Interviewer: The target is a MarR family protein from Halobacteria: MTEQRESRHDEGATADRATDVLSELGHETDREILMILVAESPLHIMDIARTADRHPITIDQTCARLYEHGQIHPVGRGLYEITDDGKRRIGDDSET

The starting antibody Fv, with its heavy chain (HC) and light chain (LC) each numbered sequentially, is: VH: EVQLVQSGAEVKKPGESLKISCKGSGYTITNEQIGWVRQMPGKGLEWMGDIYPGTGGSTYSEKFKVQVTISADKSISTAYLQWSSLKASDTAMYYCARTKLGPLSFYSGELDYWGQGTLVTVSS VL: DIVMTQTPLSLSVTPGQPASISCRSSQSVLDFYGIYLLHWYLQKPGQSPQLLIYKASNRKSGVPDRFSGSGSGTDFTLKISRVEAEDVGVYYCSQDLHPELTFGQGTKVEIK

Predicted starting complex, target first:
Amino acid sequence: MTEQRESRHDEGATADRATDVLSELGHETDREILMILVAESPLHIMDIARTADRHPITIDQTCARLYEHGQIHPVGRGLYEITDDGKRRIGDDSET
Amino acid sequence: EVQLVQSGAEVKKPGESLKISCKGSGYTITNEQIGWVRQMPGKGLEWMGDIYPGTGGSTYSEKFKVQVTISADKSISTAYLQWSSLKASDTAMYYCARTKLGPLSFYSGELDYWGQGTLVTVSS
Amino acid sequence: DIVMTQTPLSLSVTPGQPASISCRSSQSVLDFYGIYLLHWYLQKPGQSPQLLIYKASNRKSGVPDRFSGSGSGTDFTLKISRVEAEDVGVYYCSQDLHPELTFGQGTKVEIK
């Protein structure tokens, strides 16, 4: 994290910069959840939250977004599995 | 207006296979789960498992996961409960019920609509 | 596994009198949104179960207001303010905090 505060953007004090910061935070949590689900799938959101050491509400909201984008899908109550699209997103390395 | 209609009563012998059905109407079946609940004669309710027909993903109670198969055909809004080899101890009433899903992924599992039940009698 | 324990297991009530049924969980049934995943069902004689109360205190649409649910922690109560003949049957509590959905043993309510 410290070596790469990935997705950080310069401040511009505009709506675009606020949007960029939120997008950056979303990308970090998205990637974190997808990496957890690549390693072990399916998982319940409480197990994901424990593994990620993040608040369950944050995990729940992120899972909803990932599902909406087709990167995970539900296989039970609060139980998610990564899709091929989700695996591609993780395998698609960002430029350093 | 939500309705779950189950297949009719069955009288079977030990060792026979069986597949019972639960057809949902009045809602979009791919948006909700269908759970199966067993009630042995004179006994309480036991959750057996559920299925998310949208993906085919199913979850089983540890007690039942090797005894039954839960499946669905979303094209006809139908969930199934299946045995490959019935035992006399499988004699029970079997209910399907819709598991209401919340707007977020941490779902409540209240069973808000129930089928009429399918009585399965397995006797030698 | 979360065990749900109901008391009493049988209750005989004079028509018009109140009834109270207790449900205790072996662990918390609170989700991360602060919602108790605790529900109540009634199975009338010869019928399928029907949902009465969900998330501890919410009446399902069409359920008479003489039914109320309350509780917190691991202790929950279903109350019927004035029992009527149509209220006879077996009452079940349930929880659905992952991984298992479990029911209490049931409380049979009879008119006497």
């Amino acid at each position: 994290m410290t070596e790469q505060r990935e997705s950080r953007h310069d401040e511009g004090a505009t709506a675009d910069r606020a949007t960029d910061v939120l997008s950056e935070l979303g990308h970090e949590t998205d990637r974190e959840i997808l990496m957890i689900l690549v390693a072990e799938s399916p998982l319940h959101i409480m197990d994901i939250a424990r593994t990620a050491d993040r608040h369950p509400i944050t995990i729940d909201q992120t899972c909803a977004r990932l599902y909406e984008h087709g990167q995970i899908h539900p296989v039970g109550r609060g139980l998610y599995e990564i899709t091929d699209d989700g695996k591609r997103r993780i395998g698609d390395d960002s430029e350093t | 207006e939500v309705q779950l209609v189950q297949s009719g009563a069955e009288v079977k012998k030990p060792g026979e296979s069986l597949k019972i059905s639960c057809k949902g109407s009045g809602y979009t079946i791919t948006n909700e789960q269908i759970g199966w609940v067993r009630q042995m004669p004179g006994k309480g309710l036991e959750w057996m498992g559920d299925i998310y027909p949208g993906t085919g993903g199913s979850t089983y109670s540890e007690k039942f996961k090797v005894q039954v198969t839960i499946s669905a055909d979303k094209s006809i809004s139908t969930a199934y409960l299946q045995w490959s080899s019935l035992k006399a101890s499988d004699t029970a009433m079997y209910y399907c019920a819709r598991t209401k899903l919340g707007p977020l992924s941490f779902y409540s599992g209240e069973l808000d609509y129930w089928g009429q039940g399918t009585l399965v009698t397995v006797s030698s | 596994d979360i065990v749900m324990t109901q008391t009493p297991l049988s209750l005989s009530v004079t028509p018009g009198q109140p009834a109270s049924i207790s449900c205790r969980s072996s662990q918390s049934v609170l989700d991360f949104y602060g919602i108790y995943l605790l529900h109540w069902y009634l199975q009338k004689p010869g019928q399928s179960p029907q949902l009465l109360i969900y998330k501890a205190s919410n009446r399902k649409s069409g359920v008479p207001d003489r039914f109320s649910g309350s509780g917190s922690g691991t202790d929950f109560t279903l109350k019927i303010s004035r029992v009527e003949a149509e209220d006879v049957g077996v009452y079940y509590c349930s929880q659905d905090l992952h991984p298992e959905l479990t029911f209490g043993q049931g409380t049979k309510v009879e008119i006497k």

Designer: Every structure and every effect on binding here is a computer prediction, not a measurement.

Interviewer: What does N to S at HC position 31 do?

Designer: The mutant comes out level with the starting design in the prediction. Neither side chain keeps a steady hold on the target from this CDR-H1 position, so the start remains the current lead.

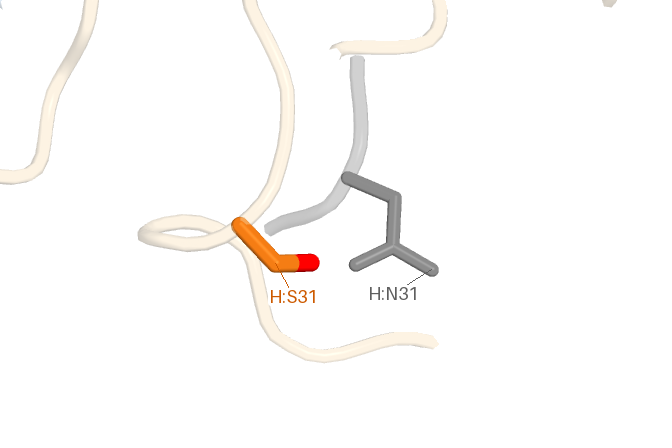
N to S at HC position 31, old side chain gray and new orange; target residues, blue in other close-ups, are too distant to draw. Only one of the repeated predictions is pictured each time, with dashes for its possible hydrogen bonds; a bond that most other predictions lack is treated as absent in the text.

Interviewer: And H to N at LC position 98?

Designer: It is about equal by the score, and is not kept. LC H98, in CDR-L3, rests against target H44. The mutant cannot be placed reliably, so what asparagine does there is unclear.

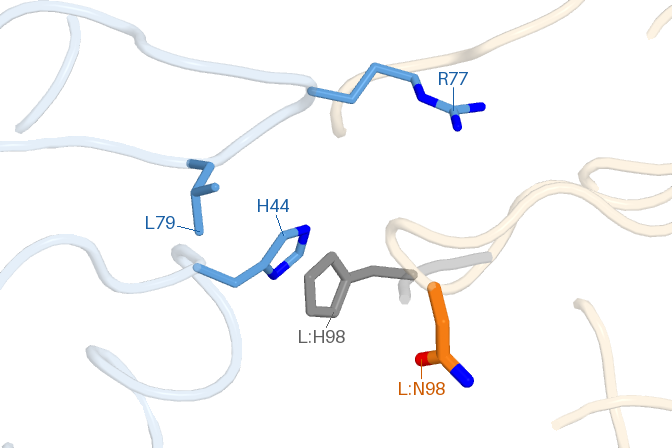
H to N at LC position 98, overlaid on the earlier pose with target H44, R77 and L79.

Interviewer: How does Y to S at HC position 107 fare?

Designer: It is a comparable predicted binder, so tyrosine stays. This CDR-H3 position loses its contact with target R77 and G78, while HC L104 reaches target Q61 and HC F106 reaches target P56. Those gains may offset the missing ring.

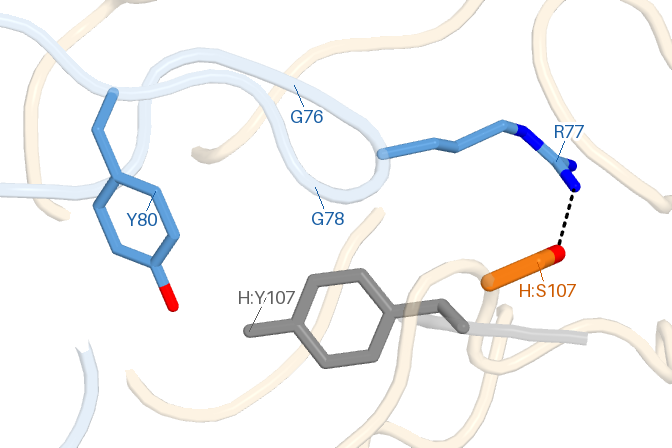
Y to S at HC position 107, with target G76, R77, G78 and Y80.

Interviewer: What about G to T at HC position 57?

Designer: The prediction is a tie, and the current lead stands. The glycine, in CDR-H2, only grazes target V75, and the mutant's pose is too uncertain to show whether threonine adds anything.

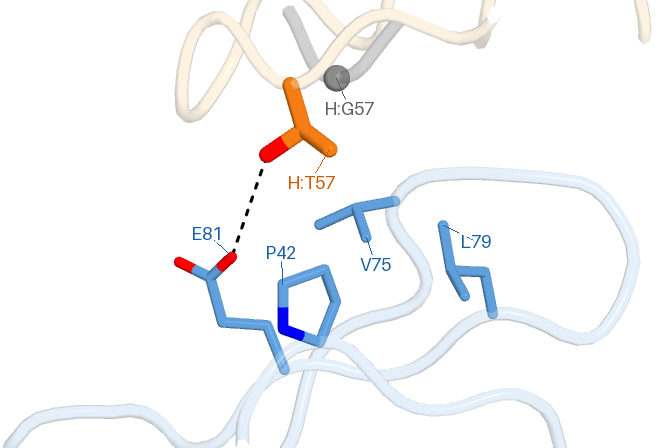
G to T at HC position 57, with target P42, V75, L79 and E81.

Interviewer: What happens with L to K at LC position 101?

Designer: That mutant comes out behind in the prediction and is dropped. The CDR-L3 leucine lies just within reach of target R77. There is no dependable pose for lysine, but a positive charge beside an arginine is a plausible cause.

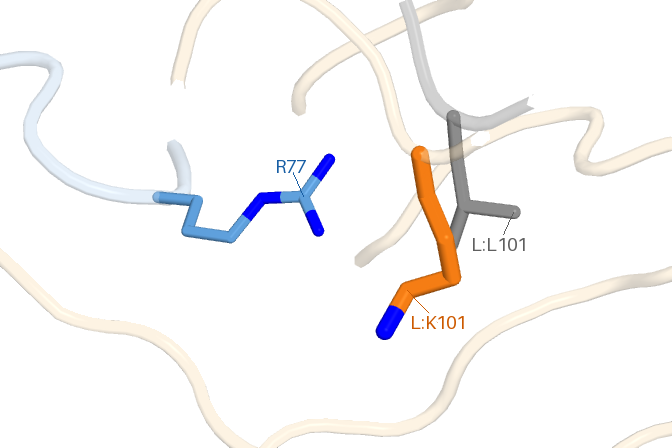
L to K at LC position 101, with target R77.

Interviewer: And Y to E at LC position 33?

Designer: It is a poorer predicted binder, so tyrosine is retained. LC Y33, in CDR-L1, lies against target I57 and D60 on a helix and hydrogen-bonds to that aspartate. The new pose is uncertain, but glutamate lacks the ring's packing surface and probably repels target D60.

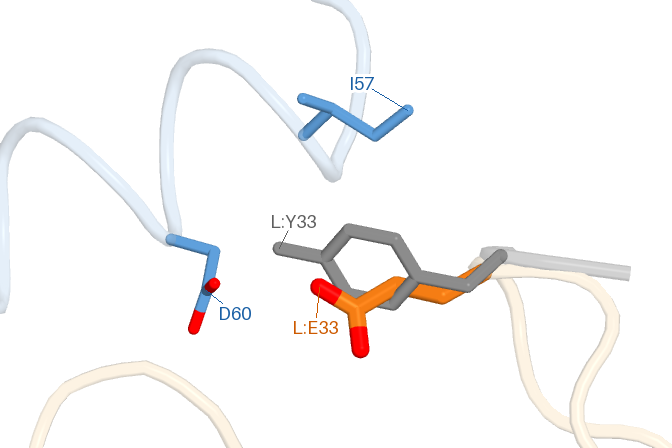
Y to E at LC position 33, with target I57 and D60.

Interviewer: Suppose the HC takes S to T at position 58 and Y to S at position 107, while the LC takes K to A at position 60 and D to E at position 96?

Designer: The combination is level by the score, and none of it carries forward. HC T58 forms a backbone-to-backbone hydrogen bond with target V75, which serine only brushes. HC S107 again gives up target R77 and G78, while HC F106 gains target P56. In CDR-L3, LC E96 preserves the aspartate's salt bridge to target R77. LC position 60, in CDR-L2, has no lasting contact either way.

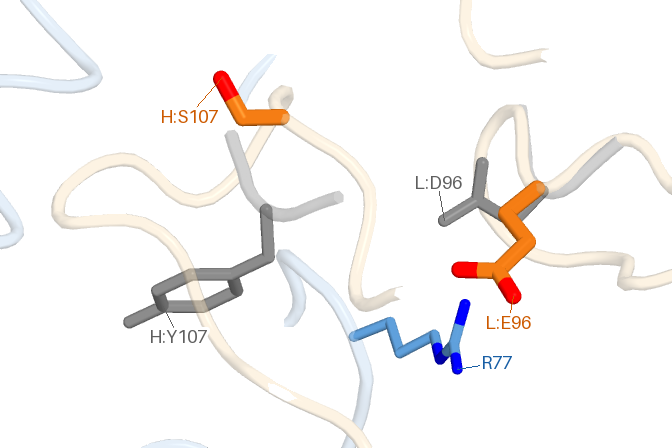
Y to S at HC position 107 and D to E at LC position 96, with target R77 and the old binder overlaid on the new pose.

Interviewer: What does S to T at HC position 58 do alone?

Designer: It comes out neither ahead nor behind, leaving the current lead unchanged. Both residues just skim target V75 from CDR-H2, so threonine alone does not seem enough to produce that backbone bond.

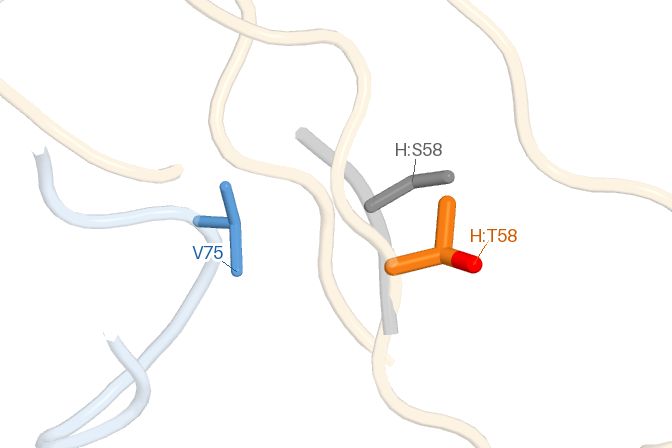
S to T at HC position 58, with target V75.

Interviewer: How about S to F at position 58 and Y to R at position 107 in the HC, with Y to F at position 33 and L to I at position 101 in the LC?

Designer: This mutant is inferior by the score and is set aside. It has no trustworthy pose, and no single replacement can be blamed. LC F33 lacks the hydroxyl that presumably bonds to target D60, and HC R107 puts a positive charge where tyrosine meets target R77. The other replacements alter marginal contacts with target V75 and R77, and could also contribute.

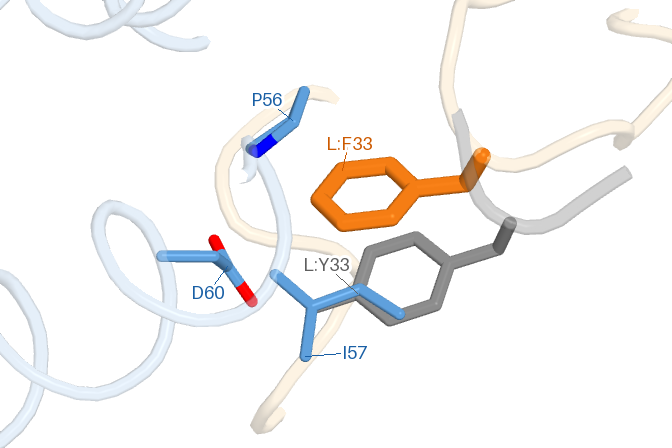
Y to F at LC position 33, with target P56, I57 and D60.

Interviewer: And F to W at position 106 and Y to W at position 107 in the HC, plus D to S at position 96 and H to W at position 98 in the LC?

Designer: Predicted binding is much the same, so the set is not adopted. HC W106 keeps target I45 and M46 but loses H44, and HC W107 keeps target R77 but loses G78. LC S96 gives up the salt bridge. Meanwhile LC W98 covers target H44, R77 and L79, and LC L101 settles against the same arginine. The added packing may compensate for the lost charge pair.

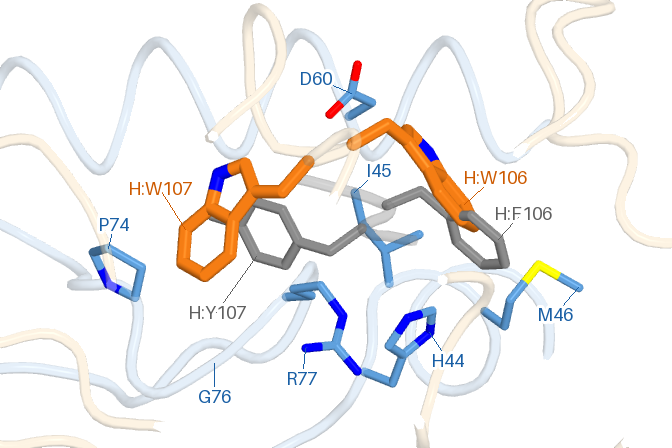
F to W at HC position 106 and Y to W at HC position 107, with target residues including H44, I45, M46 and R77.

Interviewer: What comes of S to M at HC position 105?

Designer: It ties with the current lead by the score, and serine stays. The backbone hydrogen bond from this CDR-H3 position to target D60 fades to a faint touch. HC Q33 also loses target G76, and HC F106 loses target M46. A new backbone hydrogen bond between HC S108 and target R77 may partly make up for that.

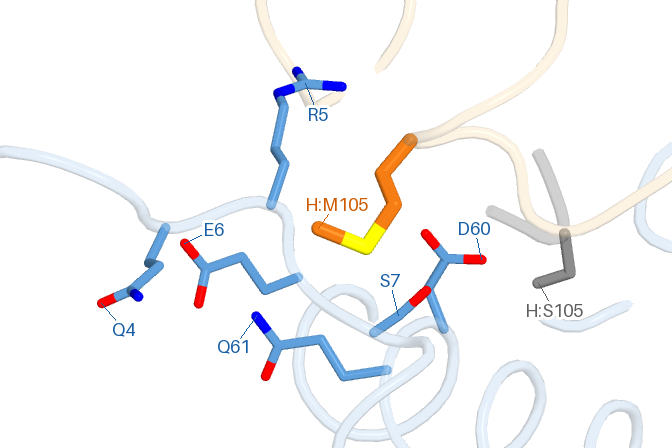
S to M at HC position 105, with target residues including D60 and Q61 and the old binder overlaid on the new pose.

Interviewer: And T to S at HC position 55?

Designer: The prediction is essentially unchanged, as is the current lead. Either CDR-H2 residue sits against target H73 and hydrogen-bonds to the backbone of target P74. Elsewhere, HC Y52 gains a hydrogen bond to target Y67, and HC F106 trades target M46 for Y67 and P74.

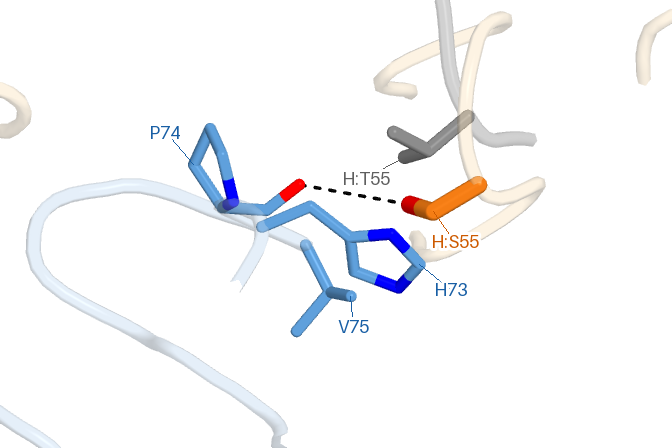
T to S at HC position 55, with target H73, P74 and V75.

Interviewer: What about Q to M at position 33, Y to F at position 52 and L to F at position 101, all in the HC, with D to E at LC position 96?

Designer: This mutant comes out ahead in the prediction and becomes the current lead. In CDR-H3, HC F101 reaches target P74, whereas leucine has no stable contact. HC M33 in CDR-H1 still meets target G76 and R77, and HC F52 in CDR-H2 still meets target P74. LC E96 slips from a salt bridge to a light touch on target R77, and HC L104 gains target Q61. A more hydrophobic surface around the target's proline may help, since aromatic rings suit proline, but the credit belongs to the whole set.

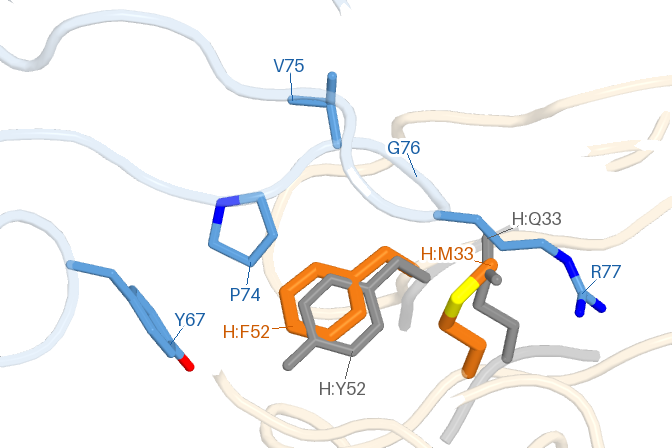
Y to F at HC position 52 and Q to M at HC position 33, with target Y67, P74, V75, G76 and R77.

Interviewer: On that background, what does L to Y at LC position 101 do?

Designer: It gives a far better predicted binder, which takes over as the current lead. Where leucine hardly reaches target R77, tyrosine lies against it and hydrogen-bonds to it. LC E96 also gains a backbone hydrogen bond with that arginine. An uncharged ring with a hydroxyl offers both a flat surface and a polar partner, which may explain why it fares so differently from lysine.

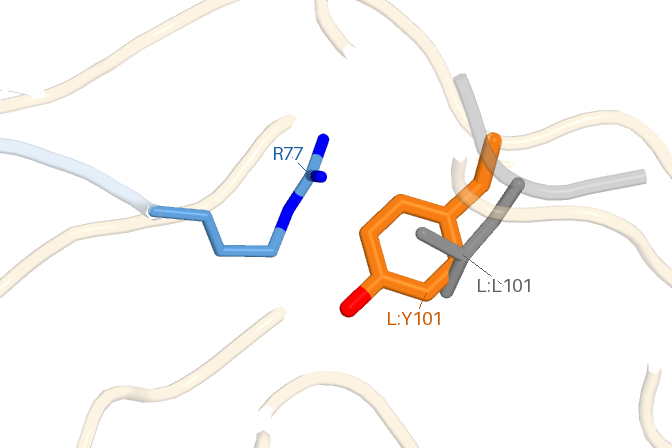
L to Y at LC position 101, with target R77.

Interviewer: And T to Q at HC position 99?

Designer: The two are about even by the score, so threonine remains. It rests against target R77 from CDR-H3, while glutamine makes only glancing contact, and LC Y101 loses its hydrogen bond to the arginine. The contacts do not explain the tie, though it suggests that this bond is not the tyrosine's whole contribution.

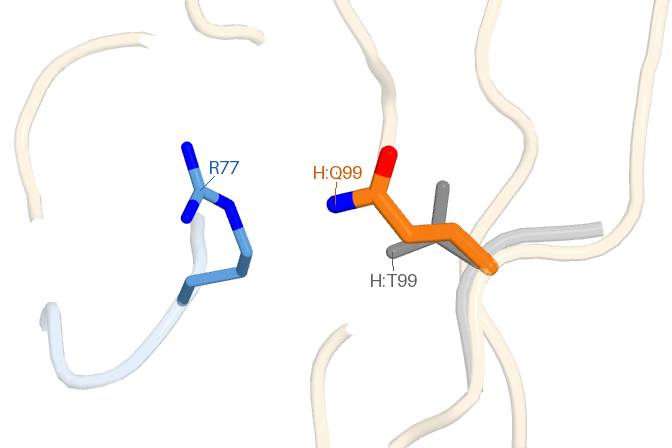
T to Q at HC position 99, with target R77.

Interviewer: How does T to S at HC position 55 fare in the current lead?

Designer: Here it is superior by the score, and is carried forward. Serine keeps the contact with target H73 and the hydrogen bond to the backbone of target P74, while HC P103 gains target Y67. Since the same replacement is neutral in the starting design, losing the methyl group may help only alongside the intervening changes, perhaps by letting the loops settle differently.

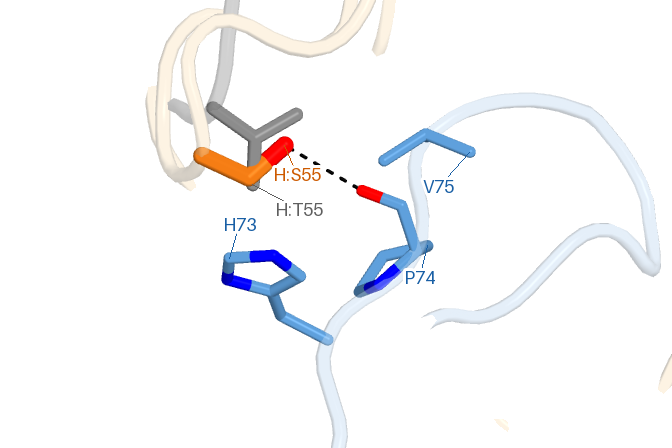
T to S at HC position 55, shown beside target H73, P74 and V75.

Interviewer: What about E to Y at HC position 32?

Designer: It falls far behind in the prediction and is discarded. Neither residue contacts the target steadily from CDR-H1, yet CDR-H3 loosens along the target helix: HC P103 loses target Y67, HC L104 loses target A64, and HC S105 loses a hydrogen bond to target D60. A regained salt bridge between HC D50 and target R77 does not compensate. The glutamate may support the loop arrangement indirectly, or the bulky ring may disturb it.

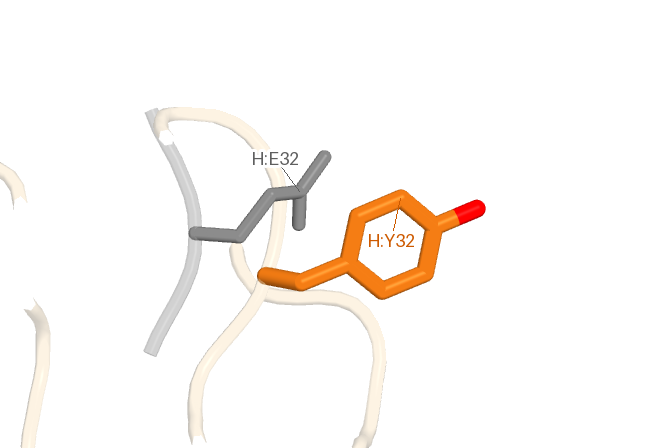
E to Y at HC position 32, with no target residue near enough to draw.

Interviewer: Which design is best overall?

Designer: The one with HC M33, F52, S55 and F101, together with LC E96 and Y101. It is a far better predicted binder than the start, with moderate confidence in its modelled interface. Its sequence is: VH: EVQLVQSGAEVKKPGESLKISCKGSGYTITNEMIGWVRQMPGKGLEWMGDIFPGSGGSTYSEKFKVQVTISADKSISTAYLQWSSLKASDTAMYYCARTKFGPLSFYSGELDYWGQGTLVTVSS VL: DIVMTQTPLSLSVTPGQPASISCRSSQSVLDFYGIYLLHWYLQKPGQSPQLLIYKASNRKSGVPDRFSGSGSGTDFTLKISRVEAEDVGVYYCSQELHPEYTFGQGTKVEIK

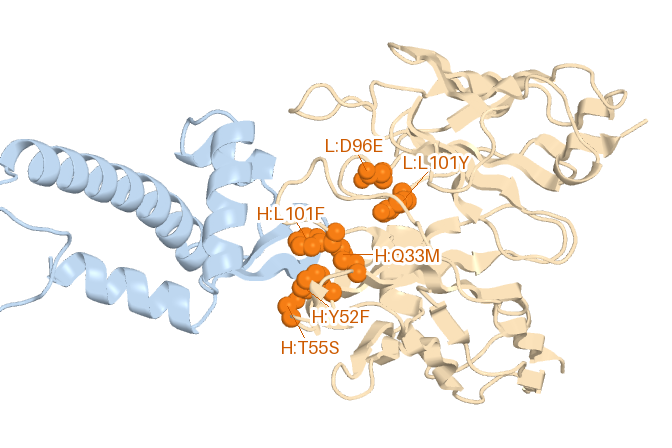
The whole final complex, with the target pale blue, the binder pale orange and side chains that differ from the start as orange spheres.

Interviewer: So what does this target want from a binder?

Designer: The predictions favor surrounding target R77 with aromatic and acidic partners. LC Y101 is the clearest single gain. In the final model, LC E96 adds a salt bridge, LC P99 a backbone hydrogen bond and HC T99 packing, while LC H98 meets target H44.

Along the target strand from H73 to G76, they favor hydrophobic HC M33, F52 and F101, supported only as a group with LC E96. Once those and LC Y101 are present, a small hydroxyl side chain, HC S55, suits the backbone of target P74.

On the target's helices, LC F32 covers the hydrophobic patch around M46 and I57, and HC P103 and L104 lie along target Q61, A64 and Y67. Target D60 takes hydrogen bonds from uncharged LC Y33 and HC S105.

The predictions argue against a positive charge at LC position 101, a negative one at LC position 33, and tyrosine in place of HC E32, even though that position has no steady contact of its own.